# Designing a minibinder against DELTA-actitoxin-Afr1a

The site on DELTA-actitoxin-Afr1a is rich in tryptophan and tyrosine, much of it displayed on a loop. These side chains offer broad, greasy faces but carry polar groups on their edges, so a binder must cover the rings while leaving partners for the polar atoms it buries. All structures and outcomes here are computed rather than measured, so the effects on binding are predictions that no experiment has tested.

Target sequence: SADVAGAVIDGAGLGFDVLKTVLEALGNVKRKIAVGIDNESGKTWTAMNTYFRSGTSDIVLPHKVAHGKALLYNGQKNRGPVATGVVGVIAYSMSDGNTLAVLFSVPYDYNWYSNWWNVRVYKGQKRADQRMYEELYYHRSPFRGDNGWHSRGLGYGLKSRGFMNSSGHAILEIHVTKA

Starting binder: NRQAVRNEAARLLEEYKDPATREQARAEFRALVDKYIGGSSAGFDYYLNQLANGDLPPHEQQAFLDKIEAKAQ

A model of the two together, with the target as the first chain:
Amino acid sequence: SADVAGAVIDGAGLGFDVLKTVLEALGNVKRKIAVGIDNESGKTWTAMNTYFRSGTSDIVLPHKVAHGKALLYNGQKNRGPVATGVVGVIAYSMSDGNTLAVLFSVPYDYNWYSNWWNVRVYKGQKRADQRMYEELYYHRSPFRGDNGWHSRGLGYGLKSRGFMNSSGHAILEIHVTKA
Amino acid sequence: NRQAVRNEAARLLEEYKDPATREQARAEFRALVDKYIGGSSAGFDYYLNQLANGDLPPHEQQAFLDKIEAKAQ
Repeated sequence: SADVAGAVIDGAGLGFDVLKTVLEALGNVKRKIAVGIDNESGKTWTAMNTYFRSGTSDIVLPHKVAHGKALLYNGQKNRGPVATGVVGVIAYSMSDGNTLAVLFSVPYDYNWYSNWWNVRVYKGQKRADQRMYEELYYHRSPFRGDNGWHSRGLGYGLKSRGFMNSSGHAILEIHVTKA
Repeated sequence: NRQAVRNEAARLLEEYKDPATREQARAEFRALVDKYIGGSSAGFDYYLNQLANGDLPPHEQQAFLDKIEAKAQ
């Protein structure tokens, strides 16, 4: 199978080299991100949406992600003269009725801002929107994209472990597992 | 030392909030940013206001101060 954005791959295959390939396919833009999310939750995930505060993606989220599989996704800055980042929230409905939400934040101006990411589970069905972005960025303790691995419990029998670098050519790799 | 520079940056952000000290704090903060981060950028006043006035979350302010501290070696 092809390791491209929009694909679903075996979760054991998710890693830095796959995500670097996804990232390089976007070409030479100043702000871009490759996102990989490994579903080891025991639940089936169904795409809801991506909310972009800044930036865009030319693809849609993989529709279904079974346990044992990983989704590959991407985003990049808006085209045009205005300097922008790639910032947003991915939302997946889980088979237990709850929502997995993933924040990615790759700002344009690194003089003032840093990379951030977050993973949280919301009770019930909640589409990604501006309010969810604000909660994840301001109020729910995002991790800094600091070239390191970070972990947290998600509730609902789940935990996460993830990595984000500090570059404008960003890689966000997340593994959601049973607690 | 690096901690002193970090502490100075944090102090200036607080002094910027007070109209009585704002203009001096702005001038000193600009000099500090020029020295340690480099290159004044368009929108300096916009970003200073975002950083000082709490429109950005505390962890973003903390990350900025970490950046200043790291550059002050």

The binder is a helical protein of 73 residues, and every residue below numbered above 100 belongs to the target. Each step mutates the running best and is compared with it.

## Step 1: Asp55→Tyr/Glu60→Arg/Phe64→Leu

This variant ranks far lower than the starting design, with no reliable binding pose. Originally, the backbone of loop residue Asp55 hydrogen-bonds to Tyr138, and Phe64 in helix 4 rests on Trp112. Glu60, also in helix 4, lies against Tyr113 and Trp116 and hydrogen-bonds to Trp116, Tyr137 and the Ser114 backbone. Any of the three mutations could be responsible.

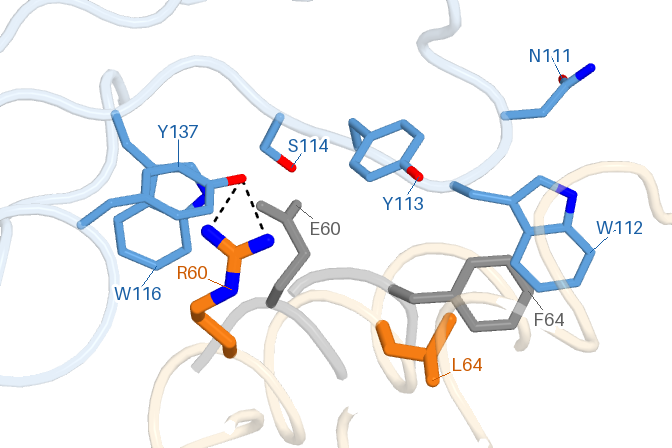
Glu60→Arg and Phe64→Leu near target Trp112, Tyr113 and Trp116, with old side chains gray, new ones orange and target residues blue. The close-ups each come from a single predicted structure, whose polar contacts are dashed; the text goes by what most predictions agree on, which may be fewer bonds.

## Step 2: Ile37→Val/Tyr47→Phe/Glu60→Gln

The design ranks lower, and its placement becomes uncertain. The mutations shorten a loop residue touching Asn111, remove a hydroxyl from a helix 3 ring lying against Trp112 and Tyr113, and neutralize Glu60. Glutamine swaps an accepting oxygen for a donor, which might disturb the hydrogen bonds there, but its effect is not isolated.

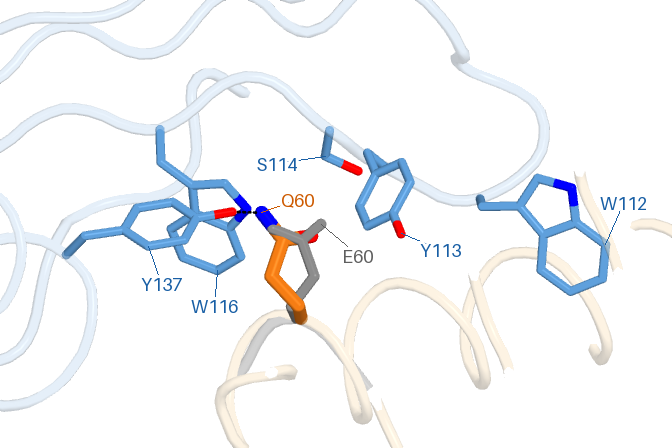
Glu60→Gln near target Ser114, Trp116 and Tyr137.

## Step 3: Ala63→Val/Phe64→Trp/Asp66→Glu

Enlarging these helix 4 residues yields a much lower rank. Ala63 sits on Trp116, Phe64 on Trp112, and Asp66 forms a salt bridge with Arg144. Crowding is plausible, though no trustworthy pose emerges to show where.

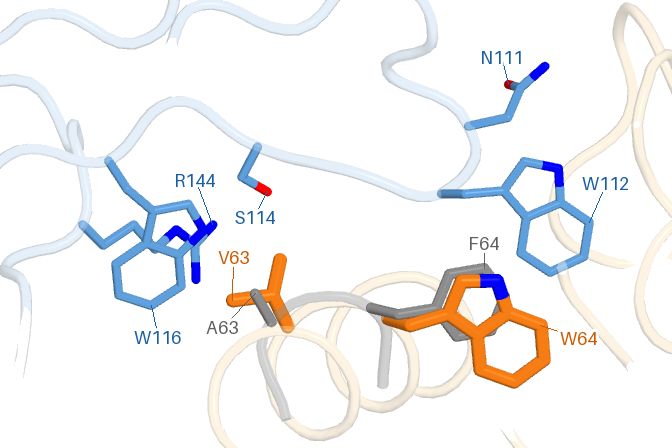
Ala63→Val and Phe64→Trp near target Trp112, Trp116 and Arg144.

## Step 4: Leu48→Val/Leu56→Phe/Glu60→Asn

This combination ranks lower and has no well-defined pose. Leu48 in helix 3 only grazes Trp112, while Leu56 in the following loop leans on Tyr113. Asparagine may be too short to reach Glu60's partners, but the other mutations could also contribute.

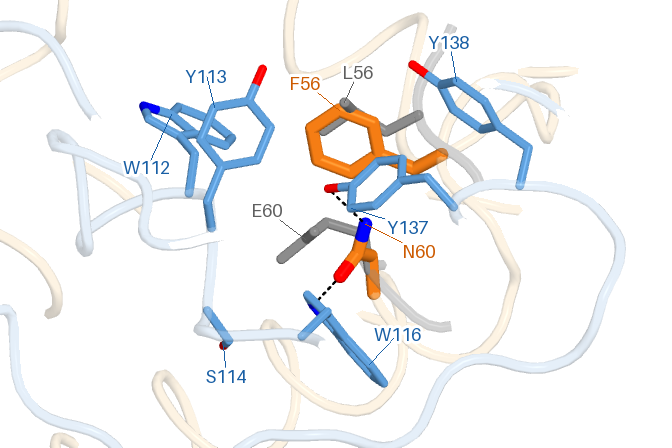
Glu60→Asn and Leu56→Phe near target Tyr113, Trp116 and Tyr137.

## Step 5: Ala63→Phe

The rank falls sharply, and the model cannot place the binder with confidence. Alanine's methyl group lies directly against Trp116, probably leaving no room for a phenyl ring. Valine in step 3 fits that reading without proving it.

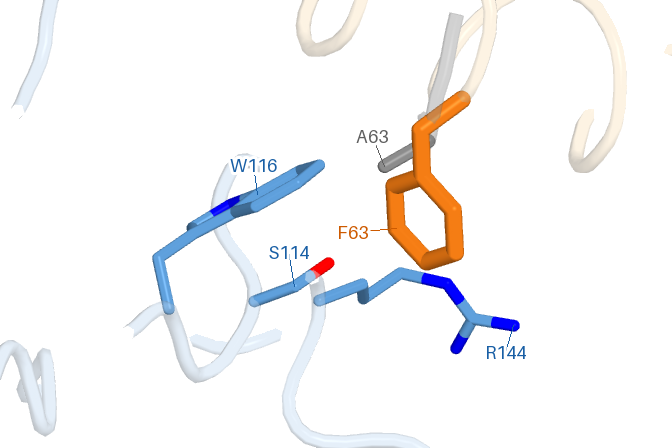
Ala63→Phe near target Ser114, Trp116 and Arg144.

## Step 6: Glu60→Arg

Alone, this mutation ranks far lower, without a dependable pose. Glutamate can accept hydrogen bonds from the Trp116 ring NH, the Tyr137 hydroxyl and the Ser114 backbone. Arginine is longer, positive and a donor, so it probably mismatches this pocket. It could by itself account for step 1.

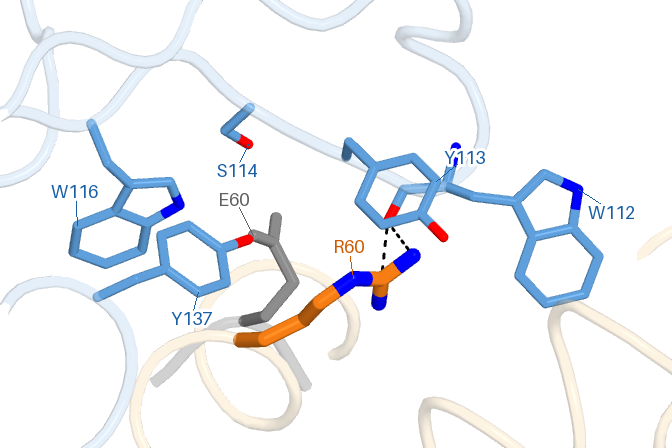
Glu60→Arg near target Ser114, Trp116 and Tyr137.

## Step 7: Lys67→Trp

The tryptophan variant ranks lower, its pose unresolved. Lys67 reaches from helix 4 to hydrogen-bond with the backbones of Tyr110 and Tyr113. A flexible chain ending in an amine suits backbone carbonyls, and a rigid indole probably cannot reproduce that geometry.

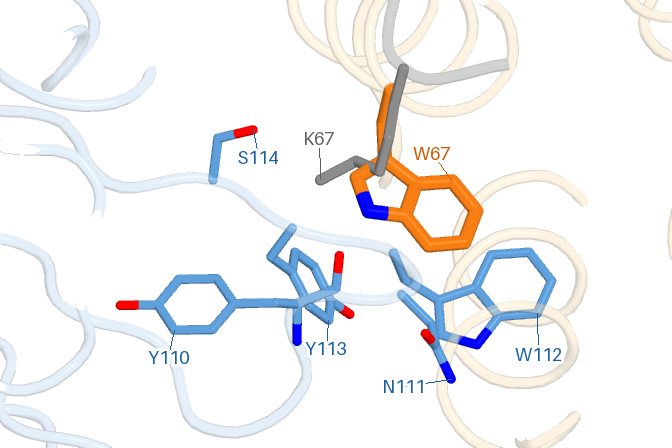
Lys67→Trp near target Tyr110 and Tyr113, with the variant laid onto the earlier design's pose.

## Step 8: His59→Pro

Proline sends the design far down the ranking and leaves its docking in doubt. Near the start of helix 4, His59 nestles against Trp116, Tyr138 and Pro142 and hydrogen-bonds to the Tyr137 backbone. Proline offers neither a flat ring nor a donor, and it may also alter the binder's backbone. The starting design is still the running best.

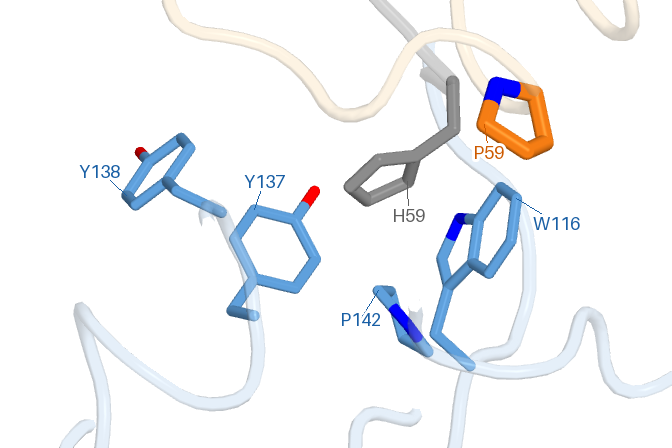
His59→Pro near target Trp116, Tyr137, Tyr138 and Pro142.

## Step 9: Tyr47→Phe

This design ranks far higher and becomes the running best. The ring still lies against Trp112 and Tyr113, but its surroundings shift. Binder residues Tyr46 and Lys67 now pack against Tyr113 and Gln50 hydrogen-bonds to it, while Leu51 loses its contact with Trp112.

The old hydroxyl made no hydrogen bond to the target, so removing it may spare the cost of burying an unpaired polar group. The same mutation was part of step 2, which shows how companions can mask a favorable change.

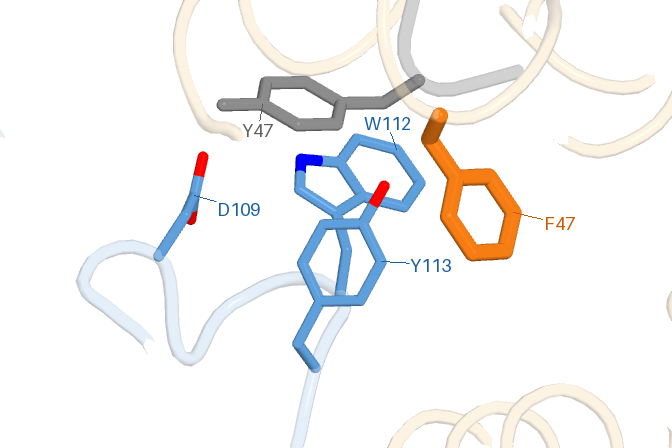
Tyr47→Phe near target Asp109, Trp112 and Tyr113.

## Step 10: Leu56→Val

Valine ranks higher and is carried forward with Phe47. By now Leu56 only brushes Tyr113, as does its replacement, and the Gln50 hydrogen bond disappears. These contacts do not explain the gain, though a smaller side chain may suit the loop.

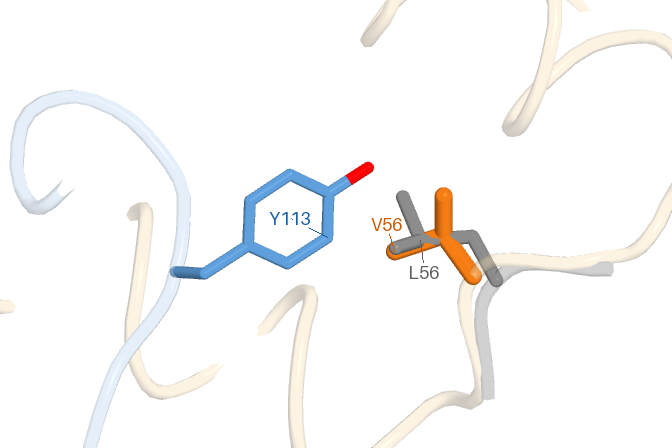
Leu56→Val near target Tyr113.

## Step 11: Glu60→Tyr

The result ranks much lower, and no convincing pose remains. Tyrosine might seem a natural neighbor for Tyr113 and Trp116, but its single hydroxyl on a bulky ring is unlikely to replace the carboxylate's hydrogen bonds. This result and the earlier replacements, alone or in combination, are consistent with a need for glutamate's reach and acceptor atoms.

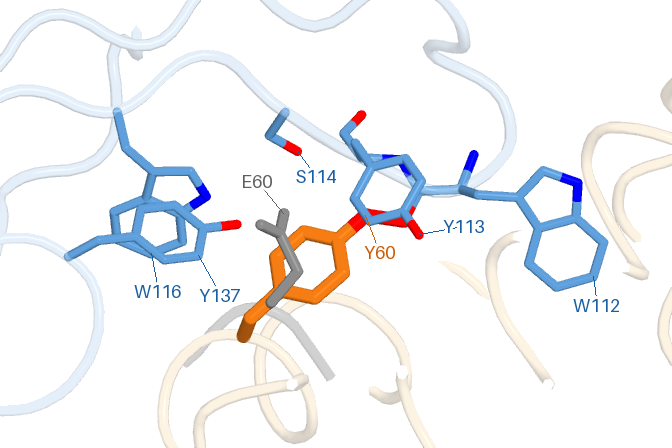
Glu60→Tyr near target Tyr113, Ser114, Trp116 and Tyr137.

## Step 12: Val56→Phe

Phenylalanine here ranks lower than valine. The new ring does engage Trp112 and Tyr113, and Glu60 gains packing against Tyr137. However, Tyr46 and Phe47 lose Tyr113, and the Asp55 backbone loses its hydrogen bond to Tyr138. The ring appears to make its contacts at its neighbors' expense, so Val56 stays.

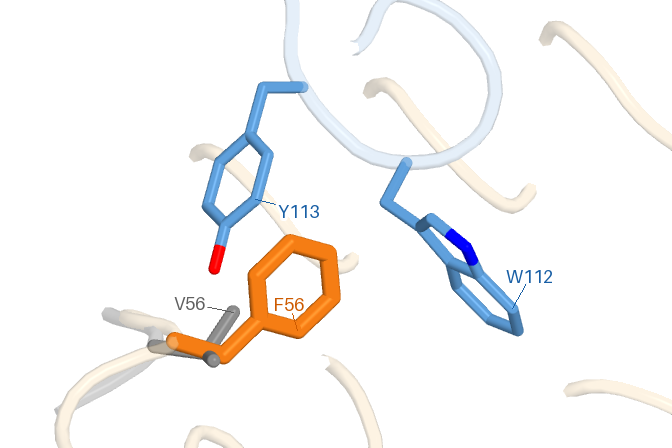
Val56→Phe near target Trp112 and Tyr113.

## Step 13: Asp55→Gly

The rank is essentially unchanged, and Asp55 is retained. Glycine keeps the hydrogen bond to Tyr138 because that bond comes from the binder's backbone, suggesting that the side chain adds little.

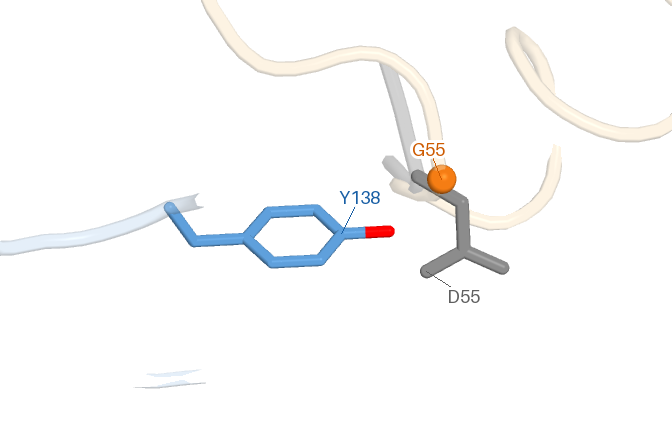
Asp55→Gly near target Tyr138.

## Step 14: Phe64→Tyr

Adding this hydroxyl lowers the rank, so Phe64 remains. Both rings pack against Trp112, and the contacts offer no clear explanation. The hydroxyl finds no hydrogen-bond partner on the target and may be costly to bury, as inferred at position 47.

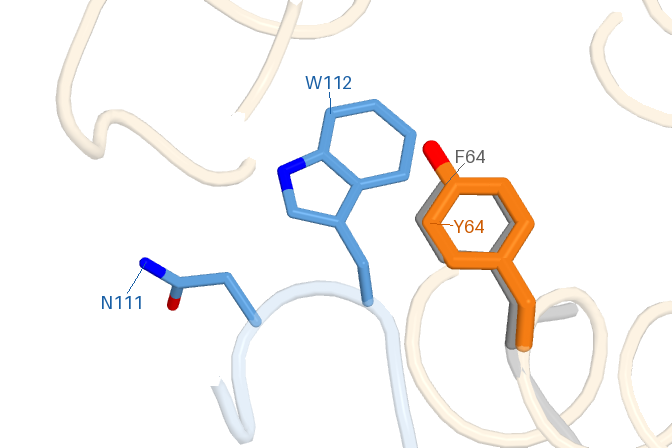
Phe64→Tyr near target Asn111 and Trp112.

## Step 15: Leu13→Met/Gly38→Asn/Gly39→Ala

Together these rank higher and give a new running best. Position 13 in helix 1 makes no lasting target contact before or after, and loop position 38 still only skims Asn111. Where Gly39 scarcely reached Asn111, Ala39 packs against both Asn111 and Trp112, and Ile37 now reaches Trp112 too. Better coverage of that tryptophan, or a stiffer loop with fewer glycines, could explain the gain, but no single mutation can be credited.

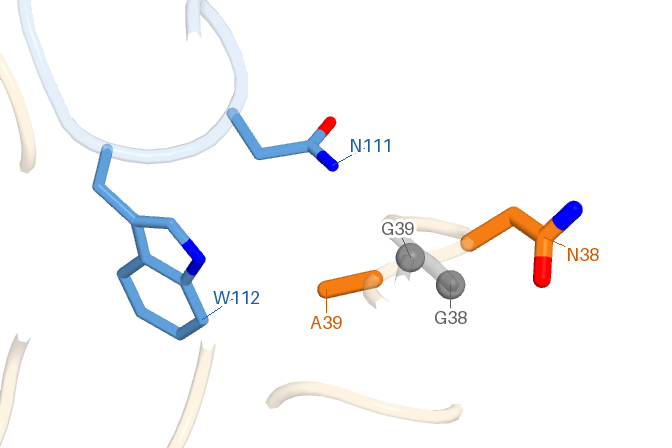
Gly39→Ala and Gly38→Asn near target Asn111 and Trp112.

## Step 16: Asp55→Asn

This variant ranks about level with the running best and is not adopted. The backbone hydrogen bond to Tyr138 survives, as it did with glycine, so the negative charge seems dispensable.

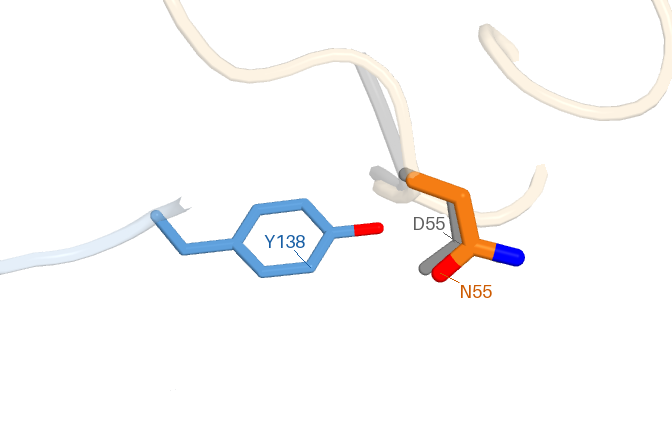
Asp55→Asn near target Tyr138.

## What the target wants from a binder

The best design overall comes from step 15 and carries Leu13→Met/Gly38→Asn/Gly39→Ala/Tyr47→Phe/Leu56→Val. It ranks far higher than the start, and its interface is predicted with confidence.

Final binder: NRQAVRNEAARLMEEYKDPATREQARAEFRALVDKYINASSAGFDYFLNQLANGDVPPHEQQAFLDKIEAKAQ

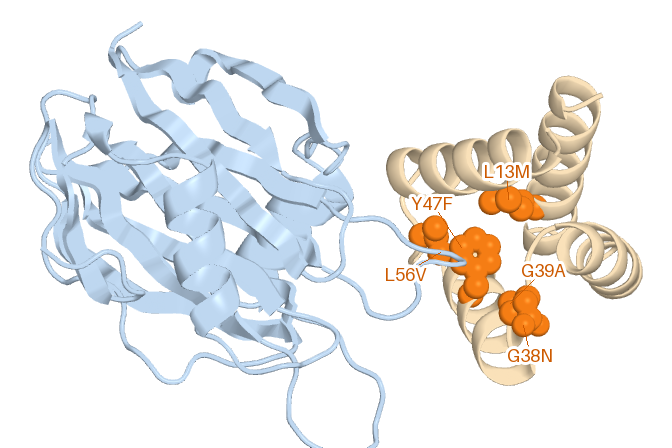
The final complex, with the target pale blue, the binder pale orange and side chains that differ from the start as orange spheres.

The predictions favor a nonpolar cradle for target Trp112, formed by binder residues Phe29, Val33, Ile37, Ala39, Phe44, Phe47 and Phe64, with Tyr46 and Phe47 covering Tyr113. Phenylalanine is preferred to tyrosine at both 47 and 64.

They also favor precisely placed polar groups on helix 4: Glu60 for Ser114, Trp116 and Tyr137, His59 for the Tyr137 backbone and nearby rings, and Lys67 for the Tyr110 backbone. The Asp66 salt bridge to Arg144 persists, although it is never tested alone.

Small side chains fare best at 56 and 63, while position 55 tolerates glycine or asparagine, probably because it works through its backbone. On this modeled evidence, avoid replacing Glu60, putting proline at 59, or adding bulky rings at 56, 63 or 67, however inviting the target's aromatic surface looks.